The target is a bacterial kinase, or possibly a single domain of one.

Target sequence: MKIKRDLGHLEGHWLVGVYELEDGRCICVDRGTSNGETMTAWWKDSDEPEFEVKEILEPCSFDDDGEPLQYDLIGFEEVY

Starting minibinder: GPRYEILPLHVYKEDGKVIVKLDDGSVVPVEVEGNFLYFPEYNISARVNVEELKYQTLYFRVKVN

Folding the sequences together gives this model.
């Protein structure tokens, strides 16, 4: 699921990121539930049950040795 | 060998001050000079548009012990 736009965080819930996806849906992702690999997500304004996701990260800067230093969040992958 | 992890740093403004937190809510010391943020605990730096800053997550490769 590719991110089109970062919508910031839910008011009062600074660990919950809100993202518009390229397919037009909005996903909420609660980083407070992260175990270092997956975290809980749900569709914004939906009655559907929550699910687990992984962040899809892409390197955007590199150190002098050519190793990744900084990353962009580019999407999410649902984990079964 | 050293272990590396990707560390999310959640950056926002509160009362005109730049605040940085980890996923667990703990505060990360940050030094701000213009649009340049320095994180002494990790010896890393980033450019952030502080004037336009609402909320931004930075993802850095950091060494963990």
């Amino acid at each position: 699921m590719k991110i089109k736009r970062d919508l910031g965080h839910l008011e009062g819930h600074w660990l919950v990121g809100v993202y518009e996806l390229e397919d037009g849906r909005c996903i909420c992702v609660d980083r407070g539930t992260s175990n270092g690999e997956t975290m809980t997500a749900w569709w914004k304004d939906s009655d559907e049950p929550e699910f687990e996701v992984k962040e899809i990260l892409e390197p955007c800067s590199f150190d002098d040795d050519g190793e990744p230093l900084q990353y962009d969040l580019i999407g999410f992958e649902e984990v079964y | 060998g050293p272990r590396y992890e990707i560390l999310p740093l959640h950056v926002y403004k509160e009362d005109g001050k730049v605040i940085v937190k980890l996923d667990d809510g703990s505060v990360v010391p940050v030094e701000v000079e213009g649009n340049f943020l320095y994180f002494p605990e990790y010896n890393i730096s980033a450019r952030v548009n502080v004037e336009e800053l609402k909320y931004q997550t930075l993802y850095f490769r950091v060494k963990v012990n």

Everything said here about structures and binding was computed, not measured.

The first mutant carried the binder edits H10N, Y55F and Y59W, and was predicted to bind much more tightly. At position 10, packing against the target's W14 and R31 gave way to a hydrogen bond with R31. F55, lacking tyrosine's hydroxyl, shifted from the target's G8 and H9 to the more hydrophobic W14 and L15. W59 lost tyrosine's hydrogen bond to target R31 but kept the one to E55, and its larger ring lay against L57, Y71 and L73. The binder's D23 also gained a salt bridge to target R31, although its K21 and R61 lost some contacts. Better hydrophobic burial and the new charge pair may have outweighed those losses. This mutant became the parent sequence.

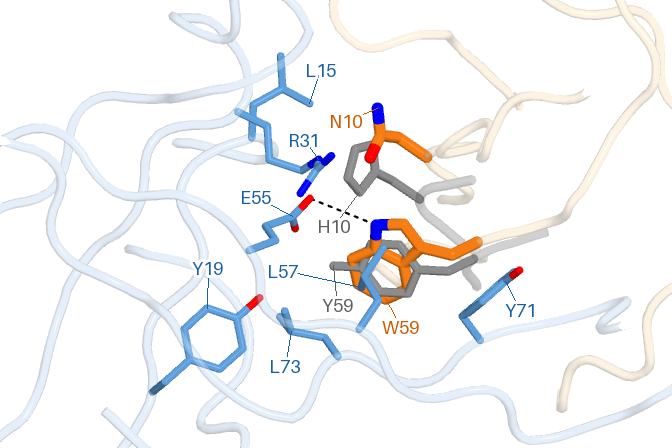
Y59W and H10N near target R31, E55, L57, Y71 and L73, with old side chains in gray, new ones in orange and target residues in blue. Dashes in these pictures mark polar contacts in a single prediction; a bond that most other predictions lack is treated as absent in the text.

P8A, N10H and K54A together were expected to reduce affinity sharply. Binder positions 8 and 54 gave up only faint contacts. H10 packed against the target's L15 and R31 in place of the hydrogen bond to R31, and the binder's W59 lost its hydrogen bond to target E55. The missing polar contacts may explain the drop, and the parent sequence was kept.

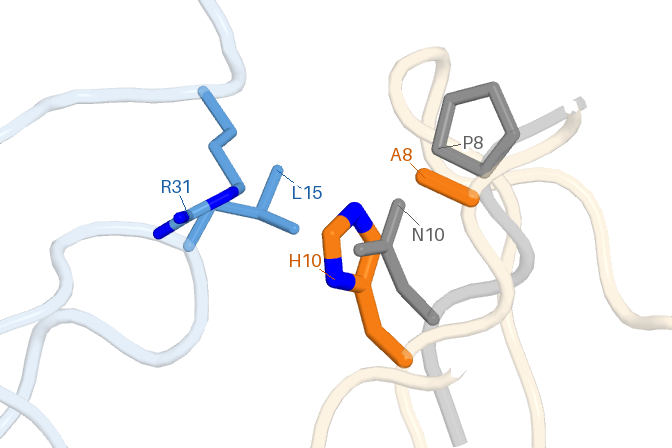
N10H and P8A beside target L15 and R31.

With D23S, K54L and R61E, the binder was predicted to bind far more weakly. No reliable complex emerged, so the new contacts were unknown. Serine could not reproduce the salt bridge to target R31, and glutamate at position 61 would have brought negative charge near the target's acidic D63 and E67.

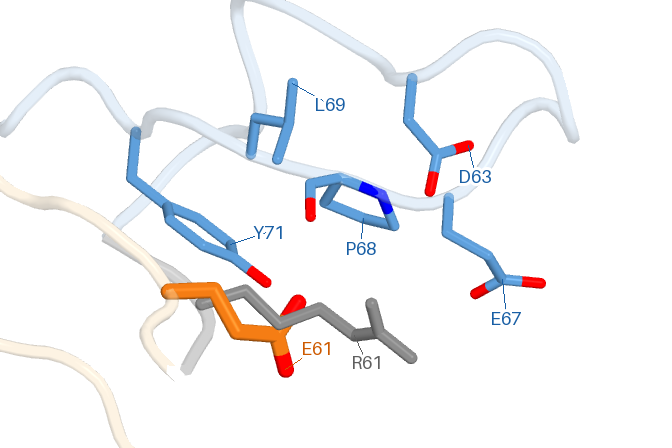
R61E with target D63, E67, P68 and L69.

The mutant combining N10H, F55Y and R61K was also expected to lose much of its affinity. Its placement on the target was uncertain. Lysine preserved the charge at position 61, but the other edits restored the starting residues where the parent sequence contacted target R31, W14 and L15.

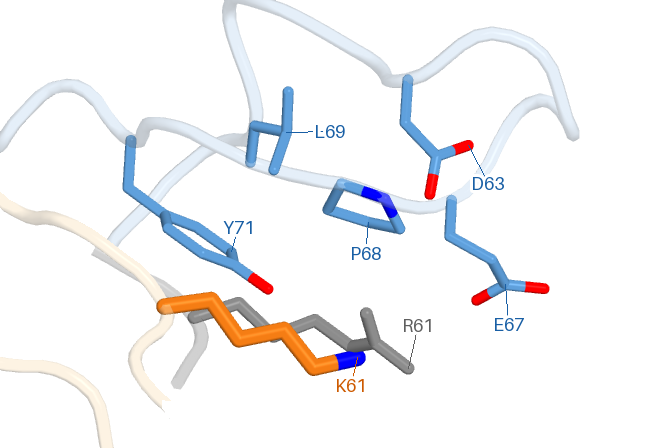
R61K among target D63, E67, P68 and L69.

Much weaker binding was predicted for D23W, W59R and R61G, again without a dependable structure. These edits removed the acid facing target R31, the ring covering L57, Y71 and L73, and the side chain resting on P68 and L69. Glycine may also have loosened the binder's strand.

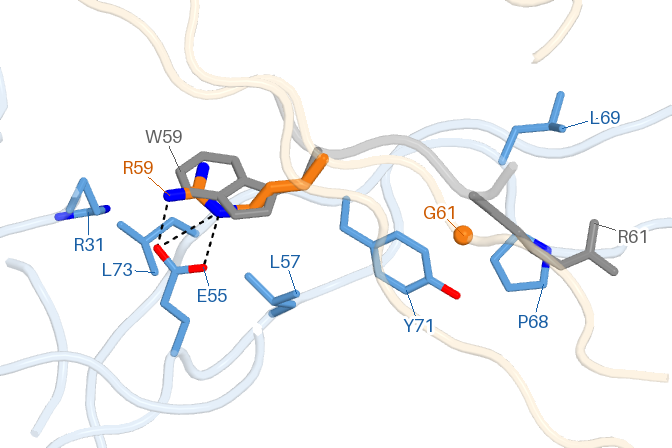
W59R and R61G against target E55, L57, P68, L69, Y71 and L73.

P8A, L22K and F60M were expected to enhance affinity. A8 grazed target R31 as proline had, and position 22 had no lasting target contact before or after. M60 stayed against the target's Q70 but lost phenylalanine's contact with L69. These contacts did not explain the gain. All three edits entered the parent sequence, in whose models the binder's R61 also recovered its starting salt bridge to target D63 and hydrogen bond to the P68 backbone.

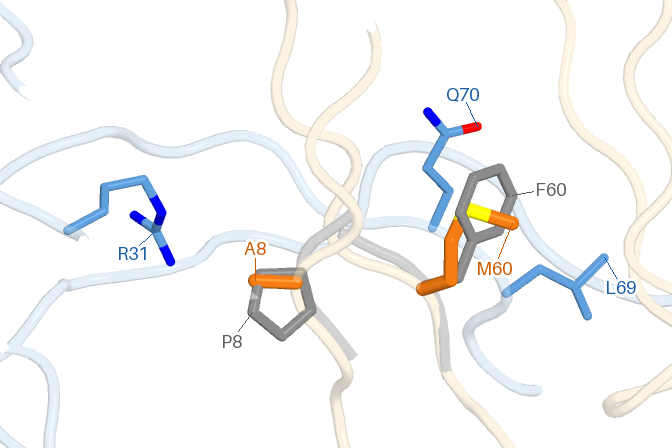
F60M and P8A with target R31, L69 and Q70.

A mutant with D23Y, K54R and F55Q was predicted to bind much more weakly. Y23 packed on target R31 and hydrogen-bonded to E55, but could not form a salt bridge. R54 lost a glancing contact with target W14, and the polar Q55 kept H9 and W14 but no longer reached L15. A new salt bridge from binder R61 to target E67 apparently did not compensate, and the parent sequence stood.

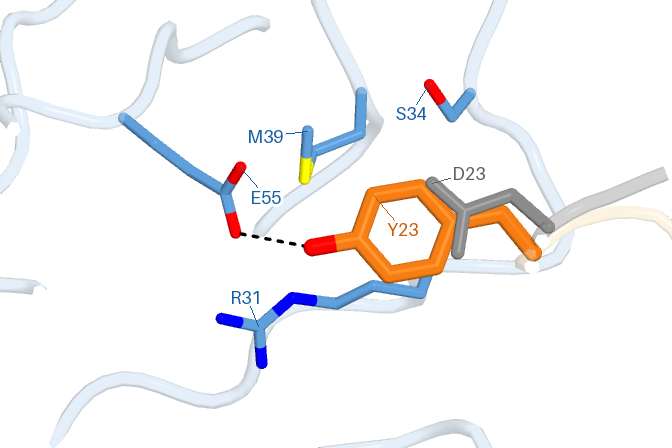
D23Y near target R31, S34 and E55.

N10H, W59Y and M60F, all returns to starting residues, were expected to reduce affinity greatly. H10 packed on target W14 and R31, Y59 regained its hydrogen bond to R31, and F60 lay against Q70. The binder's K21 and R61 added contacts, but its D23 lost the salt bridge to target R31. As in the starting design, H10 and Y59 both engaged that arginine, perhaps keeping it from the aspartate.

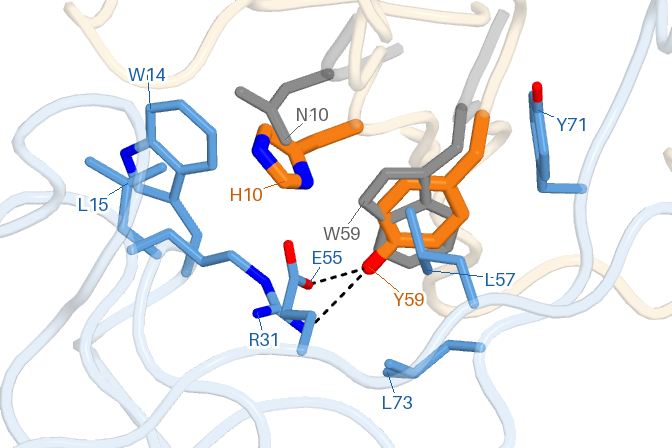
W59Y and N10H with target W14, R31, E55, L57 and Y71.

For D23N, F55L and R61H, the prediction was far weaker binding. The complex could not be modelled with confidence. Asparagine is neutral and histidine mostly so, which probably cost the salt bridges to target R31 and D63, while leaving the aliphatic L55 to cover W14.

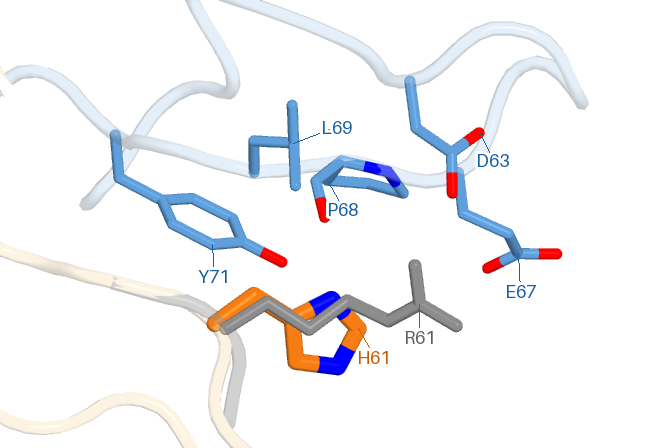
R61H beside target D63, E67, P68 and L69.

Affinity was expected to fall steeply with I6T, F55L and R61A. No trustworthy binding arrangement was found. Threonine offered less hydrophobic surface to the target's L57 and Y71, leucine removed the ring beside W14, and alanine could not pair with D63. Any of these could have contributed.

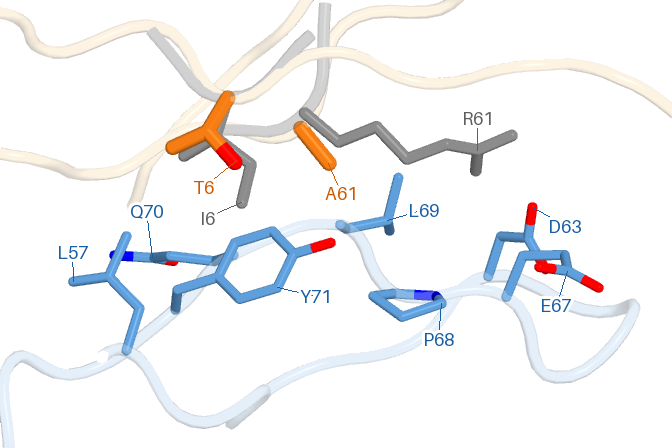
R61A and I6T, laid onto the earlier design's pose, with target L57, D63, P68, L69 and Y71.

The mutant carrying F55Y, W59Y and R61K was predicted to bind more weakly. Y55 retained target W14 but lost H9 and L15. Y59 preserved tryptophan's contacts and added a hydrogen bond to target R31. K61 paired with target E67 instead of D63 and lost the hydrogen bond to the P68 backbone, which may have needed arginine's branched guanidinium group. Even these conservative edits were not carried forward.

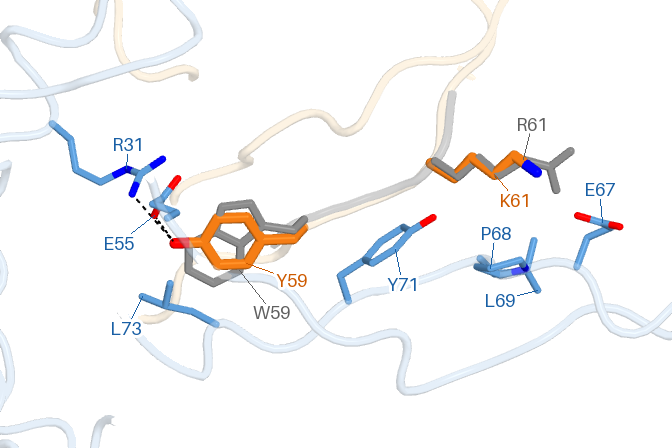
W59Y and R61K with target R31, E55, E67, P68 and Y71.

A8N, K54Q and M60L were expected to reduce affinity considerably, and gave no convincing complex. In the parent sequence, A8 and K54 only brushed target R31 and W14, while M60 packed on Q70. Such modest contacts left the size of the loss unexplained.

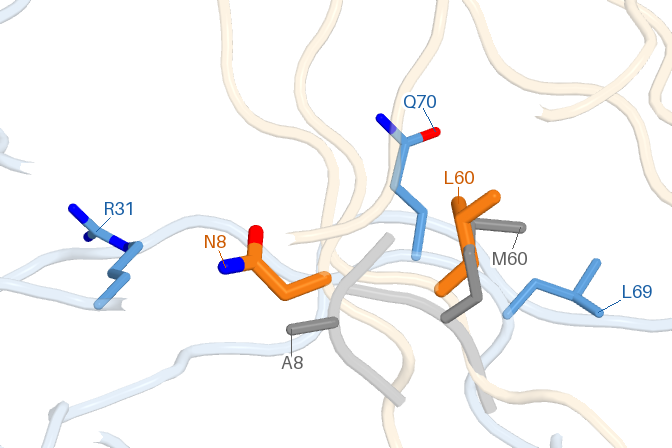
M60L and A8N near target R31, L69 and Q70.

Combining I6F, D23Q and F55V gave a mutant predicted to bind much more weakly. Its position on the target was unresolved. Glutamine lacked the charge to pair with target R31, valine offered W14 and L15 less surface, and phenylalanine may have crowded L57 and Y71.

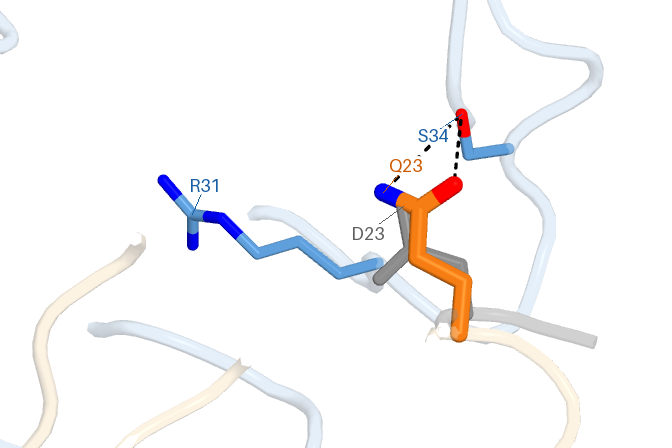
D23Q next to target R31 and S34.

A large reduction in affinity was expected from A8V, D23E and R61K. Both charges were conserved, yet no well-defined complex formed in the models. Side-chain length and shape may therefore matter opposite target R31 and D63, although the bulkier V8 could also have been responsible.

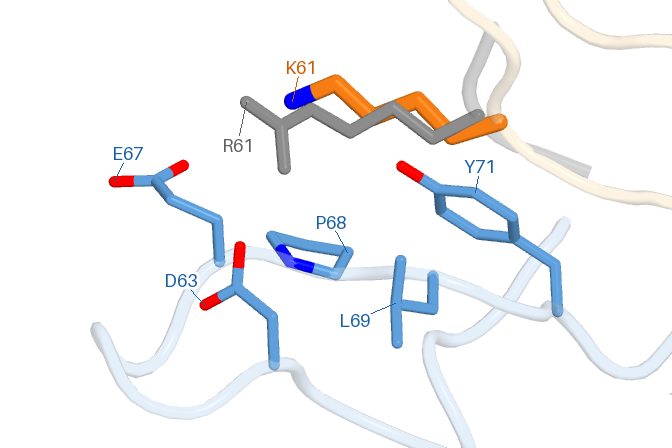
R61K facing target D63, E67, P68 and L69.

With D23S, F55A and W59F, binding was predicted to be far weaker. S23 still touched target R31, but without a salt bridge. A55 reached only the target's H9, losing W14 and L15. F59 kept the packing and the backbone hydrogen bond to target Y71, but its ring had no donor for E55. The mutant thus docked with reduced polar and hydrophobic contact, which probably accounted for the loss.

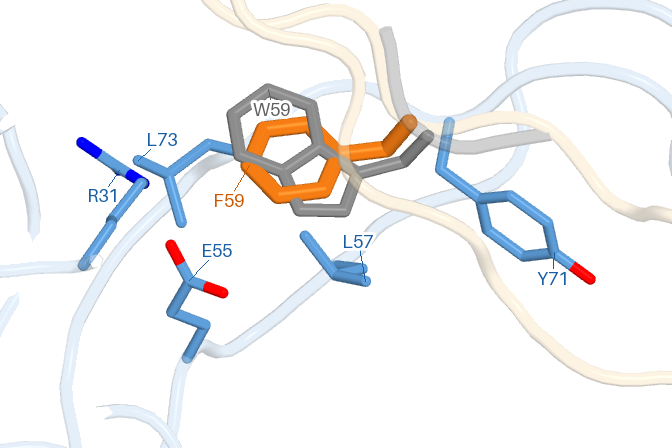
W59F with target R31, E55, L57, Y71 and L73.

Y12F, F39M and L58R produced a mutant predicted to bind more tightly. Binder positions 12 and 39 had no persistent target contact in either form. L58 had only skimmed target Q70, whereas the long, polar R58 hydrogen-bonded to it, and the binder's T57 now packed on target R31. These contacts plausibly helped, though effects on the binder's fold could not be excluded. This became the parent sequence.

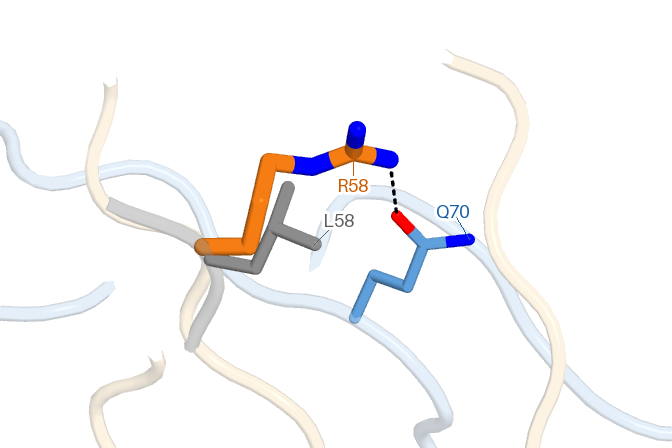
L58R beside target Q70.

D23R, R58Y and R61M were expected to reduce affinity severely. The models did not settle on a credible complex. R23 would have faced a like charge in target R31, Y58 replaced the hydrogen-bond partner of Q70, and the neutral M61 could not form a salt bridge with D63. The parent sequence was retained.

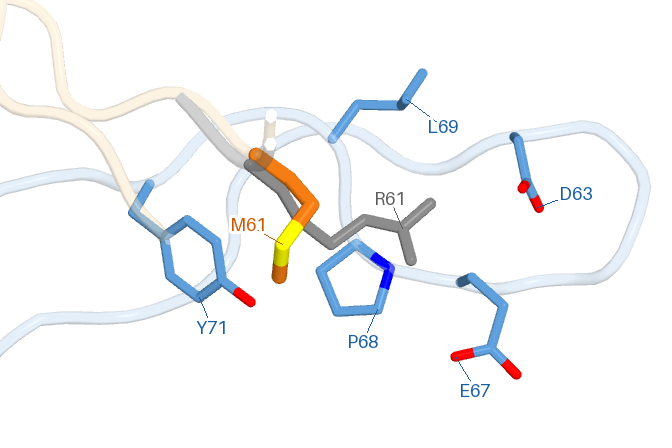
R61M among target D63, E67, P68 and L69.

The best design overall carried P8A, H10N, Y12F, L22K, F39M, Y55F, L58R, Y59W and F60M. It had a confidently modelled interface and was predicted to bind much more tightly than the starting design.

Final minibinder: GPRYEILALNVFKEDGKVIVKKDDGSVVPVEVEGNFLYMPEYNISARVNVEELKFQTRWMRVKVN

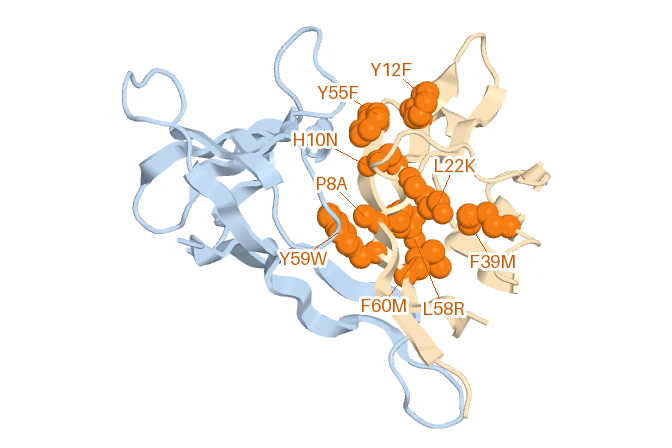
The whole final complex, with the target in pale blue, the binder in pale orange and side chains that differ from the start as orange spheres.

No edit was tested alone, so preferences at individual positions remain inferences. The predictions favor a binder strand that pairs with the target's backbone, position 59 with Y71 and position 61 with L69. Position 59 seems to need a large aromatic that also donates a hydrogen bond: tryptophan covered target L57, Y71 and L73 while bonding to E55, with binder I6 sharing the hydrophobic patch. The predictions also favor phenylalanine at 55 against target H9, W14 and L15, aspartate at 23 opposite R31, and arginine at 61 reaching D63 and the P68 backbone. Around target Q70, a long hydrogen-bond donor at 58 and methionine at 60 accompanied predicted gains. The predictions argue against removing, reversing or reshaping the charged side chains at 23 and 61, placing small or polar residues at 55, giving up tryptophan at 59, and returning from asparagine to histidine at 10.